Designing a minibinder against MJ1572.1

The binder covers a surface of MJ1572.1, an uncharacterized protein from Methanocaldococcus jannaschii, where strands rich in aromatic residues lie beside loops and helices bearing both greasy and charged side chains. All structures and outcomes here are computed rather than measured, with each effect reflecting how a structure prediction model rates the interface.

Target sequence: MHAIEHNIIKITPIFTYIDSREIGGYSYERFNRNLFKDKAVIFIYDGNEGGFGLAEILYENAEKLLNKSLEHLKNCNCADGCPLCIYSTKCGTFNEFLDKWQAIRILEKLLS

Starting binder, 92 residues: GPQSYYKNDEKIAPAPEIFADALELLKKSGVSLDSLSKKSKSGKFKVANLKAIKALAKLASKSSKEGKEAKKLLKELRKLLKNPVIIVLDLD

Backbone model:
């Protein structure tokens, strides 16, 4: 979950003119509310005031965006992740528990 | 982990609990949560949020106890983001 959240934010320039600094996220491996209890959840936060943001594009085009995330991860030449695909200076947990290859496996399953 | 974002040069932390509280209030008030989300073609994930903010604003316009709580939650959400998005994964 964590690496997918990071990568969605990294691919912002493909879909929008928004600086990725204006996009935030939060991910859970198991959400602890009855609403989505025990499911994995990704929140994307968009502070854009002036038009379509990444959050709005994701809502309308989620399958396409996740396919682009998968393509971007697979085409990155790093072995286990790098600043171009999953590492973020904005991460409040200092990029702990990022797993590029698990993110690829999850995305392939979601999109199959 | 949580990725902060910048709005007007101010660093803002995500607050997913506020959005979760809003969805629970909408459910309690009789709004179908299925009406607030889109399922993928595979059914393996769904995406929720955009209609939830509009539904919360409609509830907030009422003079009920639920309307007062919706106003409170809407004020908190407006401090954070225009439109948060939730991707819920339905993996086996």
């Amino acid at each position: 979950m964590h690496a997918i959240e990071h990568n969605i934010i990294k691919i912002t320039p493909i879909f929008t003119y928004i600086d990725s600094r204006e996009i935030g996220g939060y991910s859970y491996e198991r959400f602890n509310r009855n609403l989505f209890k025990d499911k994995a959840v990704i929140f994307i936060y968009d502070g854009n005031e002036g038009g379509f943001g990444l959050a709005e594009i994701l809502y309308e085009n989620a399958e396409k965006l996740l396919n682009k995330s998968l393509e971007h991860l697979k085409n990155c030449n790093c072995a286990d992740g790098c600043p171009l695909c999953i590492y973020s200076t904005k991460c409040g947990t200092f990029n702990e528990f990022l797993d590029k290859w698990q993110a690829i496996r999850i995305l392939e399953k979601l999109l199959s | 982990g949580p990725q902060s974002y910048y709005k007007n040069d101010e660093k803002i932390a995500p607050a997913p609990e506020i959005f979760a509280d809003a969805l629970e209030l909408l459910k309690k008030s009789g709004v179908s949560l299925d009406s607030l989300s889109k399922k993928s073609k595979s059914g393996k994930f769904k995406v929720a949020n955009l209609k939830a903010i509009k539904a919360l604003a409609k509830l907030a316009s009422k003079s009920s106890k639920e309307g007062k709580e919706a106003k409170k939650l809407l004020k908190e959400l407006r401090k954070l983001l225009k439109n948060p998005v939730i991707i819920v994964l339905d993996l086996d």

Each mutant is built on and compared with the reference, the best design so far. All changes are in the binder.

1. Problem: What do N49S, in a loop, and N83W, in the third strand, do to the starting design? Solution: The mutant ranks about the same, and neither change is kept. Position 49 only grazes the target either way. The tryptophan settles against target F52, but binder L81 loses target Y45, which may offset that gain.

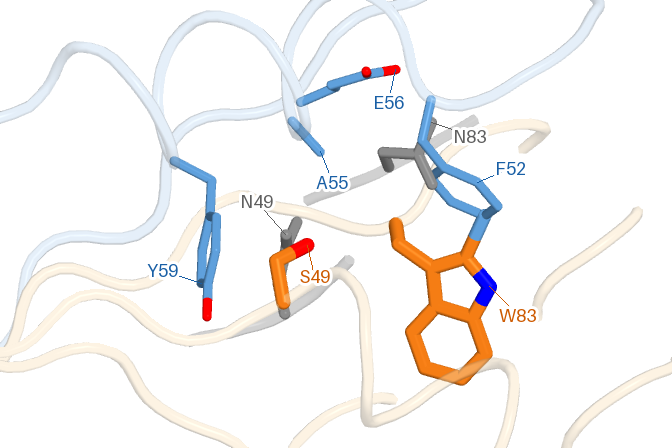
N83W and N49S near target F52, A55, E56 and Y59, with old side chains gray, new ones orange and target residues blue. In every panel, a dashed line is a polar contact in that particular model; the text follows the consensus of the predictions, so the two can differ.

2. Problem: How do F45I in the second strand, L50Y in the second helix and I86M in the third strand fare together? Solution: This mutant ranks better and becomes the reference. M86 keeps target F36 and F43 and adds F31 and V41, suggesting that flexible methionine fits this hydrophobic patch. I45 retains target E63 and L66 but gives up A62 and L110, while position 50 leaves target E56. No single change can be credited.

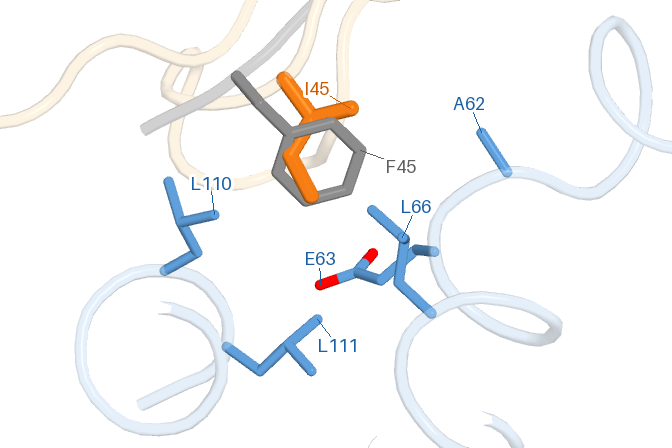
F45I beside target A62, E63, L66 and L110.

3. Problem: What follows from the loop changes K38V and K44Y, with V85L in the third strand? Solution: The prediction is level, so the reference stands. Valine cannot keep the lysine's salt bridge to target E60, whereas Y44 spreads over target A62, E63, L66 and L110. L85 preserves the backbone hydrogen bond to target I44. The binder shifts, and gains may balance losses.

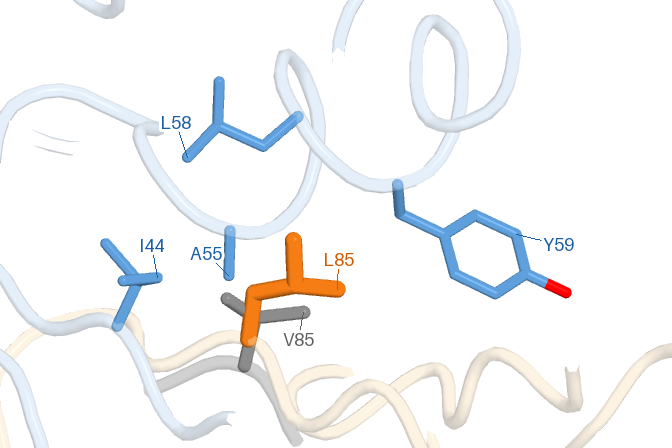
V85L among target I44, A55, L58 and Y59.

4. Problem: Does the loop change S40R matter? Solution: Predicted binding is essentially unchanged, and serine stays. Arginine trades packing against target E63 for a hydrogen bond to the backbone of target E60. Elsewhere one salt bridge forms and another breaks, apparently an even exchange.

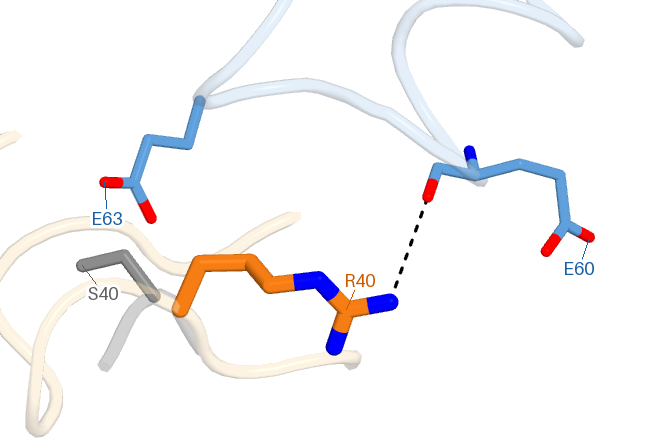
S40R with target E60 and E63.

5. Problem: What about larger side chains from A20V in the first helix and V88W in the third strand? Solution: The mutant comes out about even and is set aside. V20 reaches beyond target F31 to N34, F36 and F43, but bulky W88 holds only target F36, losing K39 and V41.

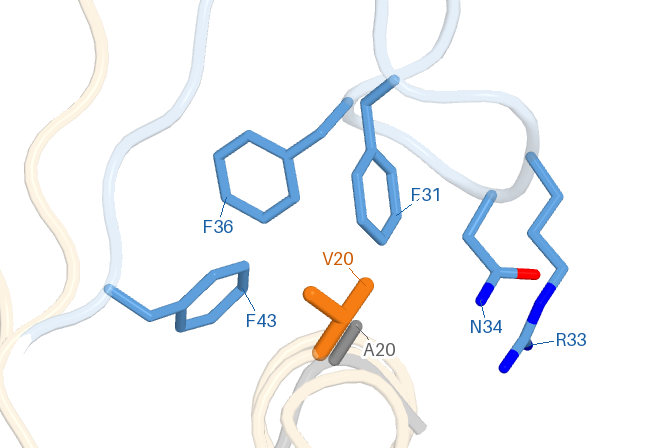
A20V facing target F31, N34, F36 and F43.

6. Problem: What about smaller side chains from I12A in the first helix and L81V in a loop? Solution: The pair is predicted to improve binding and is carried forward. A12 rests against target Y45, where isoleucine makes no lasting contact, and V81 keeps target Y45 while exchanging D46 for F43. Less bulk may let the binder sit closer to these aromatic rings, though its N-terminal contacts also rearrange.

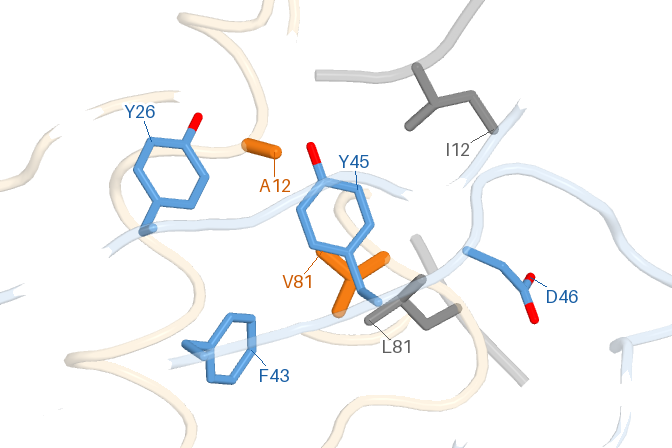
L81V and I12A near target Y26, F43, Y45 and D46.

7. Problem: What happens when Y5F removes a hydroxyl from the first strand? Solution: The mutant comes out ahead in the prediction and is the new reference. Y5 lies against target H6, I9 and S88 and makes backbone bonds to target G25 and C91, whereas F5 only brushes the surface. Binder Y6 takes over the bond to G25, and binder N49 gains one to target E56, so the benefit may be indirect.

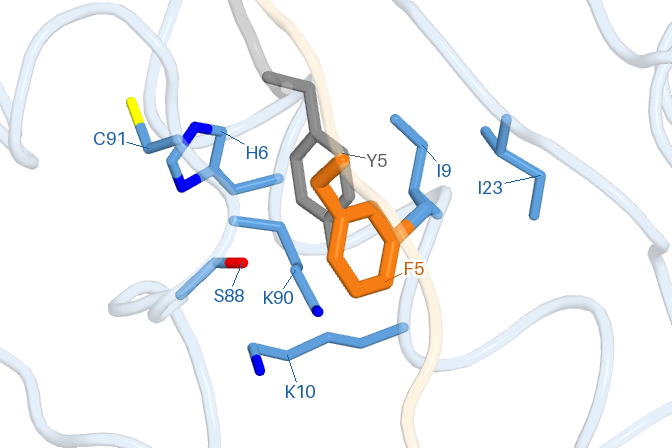
Y5F with target H6, I9, S88, K90 and C91.

8. Problem: How does Y6Q, next along that strand, compare? Solution: It ranks worse, so tyrosine stays. Y6 contacts target G24 and pairs with the backbone of G25, while glutamine merely skims target R30. Binder A12 also loses target Y26 and Y45, suggesting that the ring helps position this whole stretch.

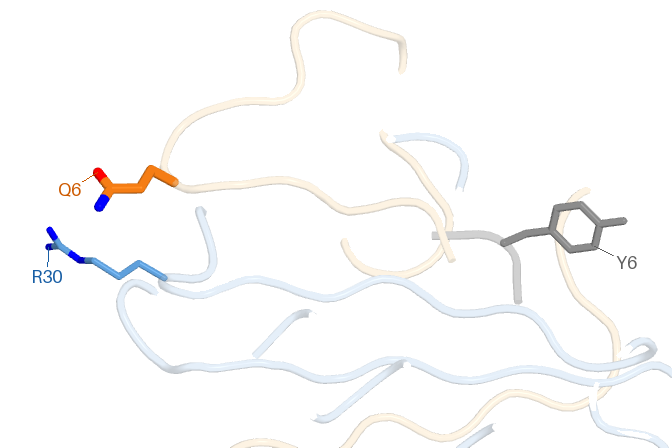
Y6Q near target R30, with the old binder laid onto the new pose.

9. Problem: What is the effect of the loop change K38N? Solution: It is predicted to impair binding and is dropped. Asparagine still touches target Y59 and bonds to its backbone, but the salt bridge to target E60 disappears. Charge may matter here, although mutant 3 loses the same bridge amid other changes without falling behind.

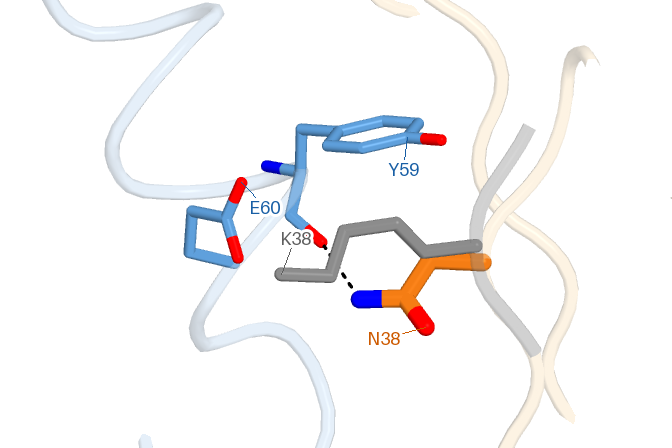
K38N beside target Y59 and E60.

10. Problem: How does the binder respond to K27Y in the first helix, I45N in the second strand and N49F in a loop? Solution: It is predicted to bind worse, and the reference holds. Polar N45 leaves target E63, L66 and L110, plausibly because it suits the leucines poorly. F49 gains target A62 and L66 but cannot hydrogen-bond to E56. Position 27 has little contact either way.

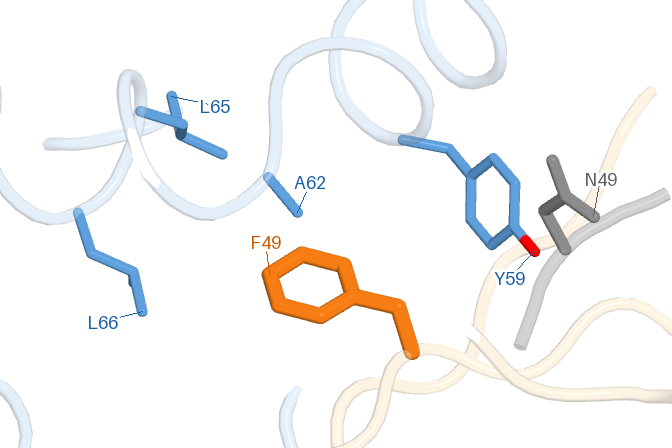
N49F near target Y59, A62 and L66, with the old binder overlaid on the new pose.

11. Problem: Where do A12L and A20L in the first helix, with M86S in the third strand, leave the design? Solution: It ranks far worse, and none is kept. Small, polar S86 retains target F43 but loses F31, F36 and V41. Meanwhile L12 loses target Y26 and L20 loses target F36. An underfilled hydrophobic patch and a crowded helix could both contribute.

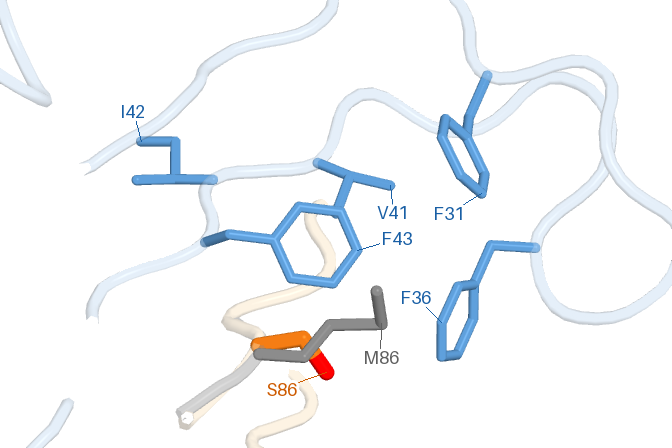
M86S among target F31, F36, V41 and F43.

12. Problem: What does F5M do in the first strand? Solution: It comes out behind in the prediction, so phenylalanine remains. Methionine touches more of the target, meeting Y26 and T93 and forming a backbone bond with G92. These local gains do not explain the result, though distant contacts are lost, including binder I45 with target L110.

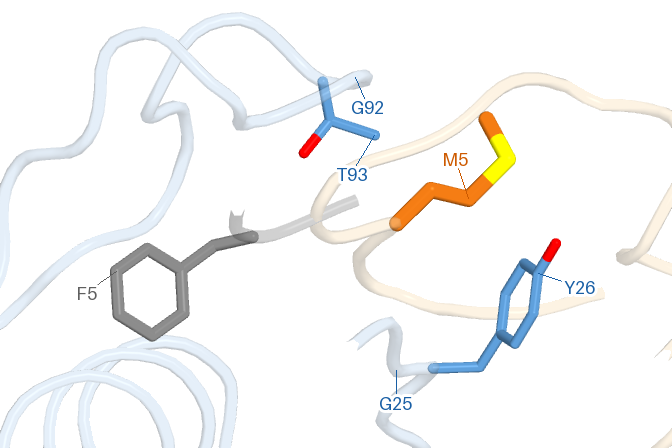
F5M near target Y26, G92 and T93, with the old binder placed on the new pose.

13. Problem: What comes of A12F in the first helix, with the strand changes I45M and N83G? Solution: The combination is predicted to impair binding and is not adopted. In the reference, N83 hydrogen-bonds to target D46 and the backbone of F52, whereas glycine makes only glancing contacts. F12 loses target Y26 and Y45, and M45 swaps target L110 for A62. Any of these could be responsible.

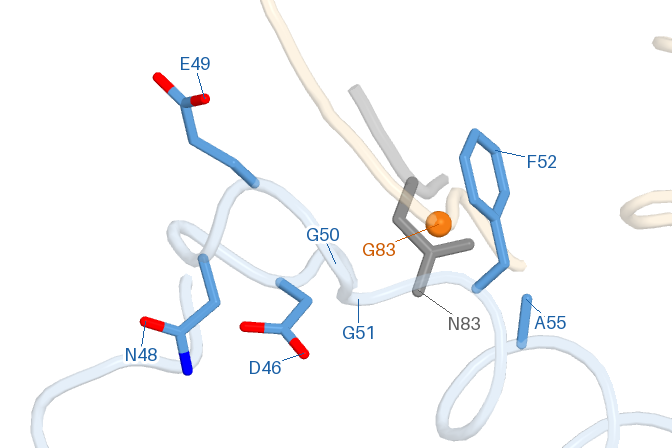
N83G beside target D46, N48, G51 and F52.

14. Problem: How do Y6L in the first strand and N83K in the third perform? Solution: The mutant ranks worse, leaving the reference in place. L6 finds new packing but lacks the backbone bond to target G25. K83 forms a salt bridge with target E56 yet gives up the hydrogen bonds to D46. Backbone pairing may count for more than the added contacts.

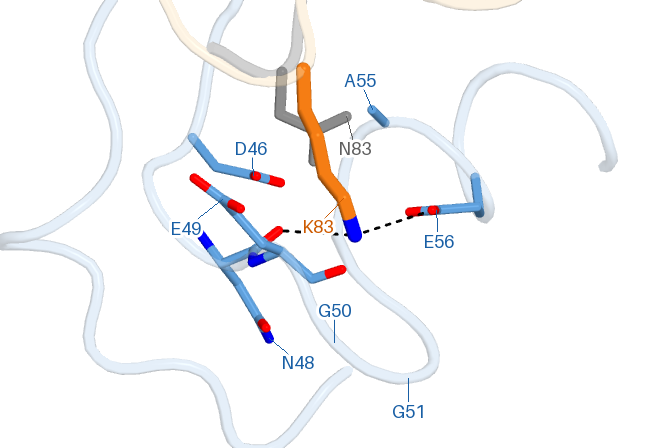
N83K with target D46, N48, E49 and E56.

The best design is mutant 7, which carries Y5F, I12A, F45I, L50Y, L81V and I86M. It ranks far better than the start, and its interface is predicted with confidence.

Final sequence: GPQSFYKNDEKAAPAPEIFADALELLKKSGVSLDSLSKKSKSGKIKVANYKAIKALAKLASKSSKEGKEAKKLLKELRKLVKNPVMIVLDLD

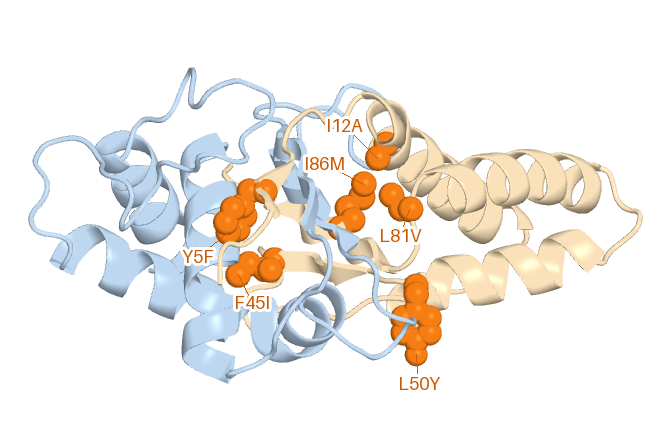
The whole final complex, with the target pale blue, the binder pale orange and side chains that differ from the start as orange spheres.

The predictions favor a binder whose third strand pairs with the target backbone, joining binder positions 83, 85, 87 and 89 to target D46, I44, I42 and A40. Beside it, they favor a flexible hydrophobic residue at 86 against target F31, F36, V41 and F43, and small residues at 12 and 81 against target Y45. Isoleucine at 45 suits target L66 and L110. These side-chain preferences are inferred from combined changes.

Single changes support phenylalanine at binder position 5, tyrosine at 6 near target G24 and G25, and lysine at 38 opposite target E60. The predictions disfavor combinations that put small polar residues at 45 or 86, bulk at 12, or glycine or lysine at 83. Extra contacts alone do not ensure a better rank.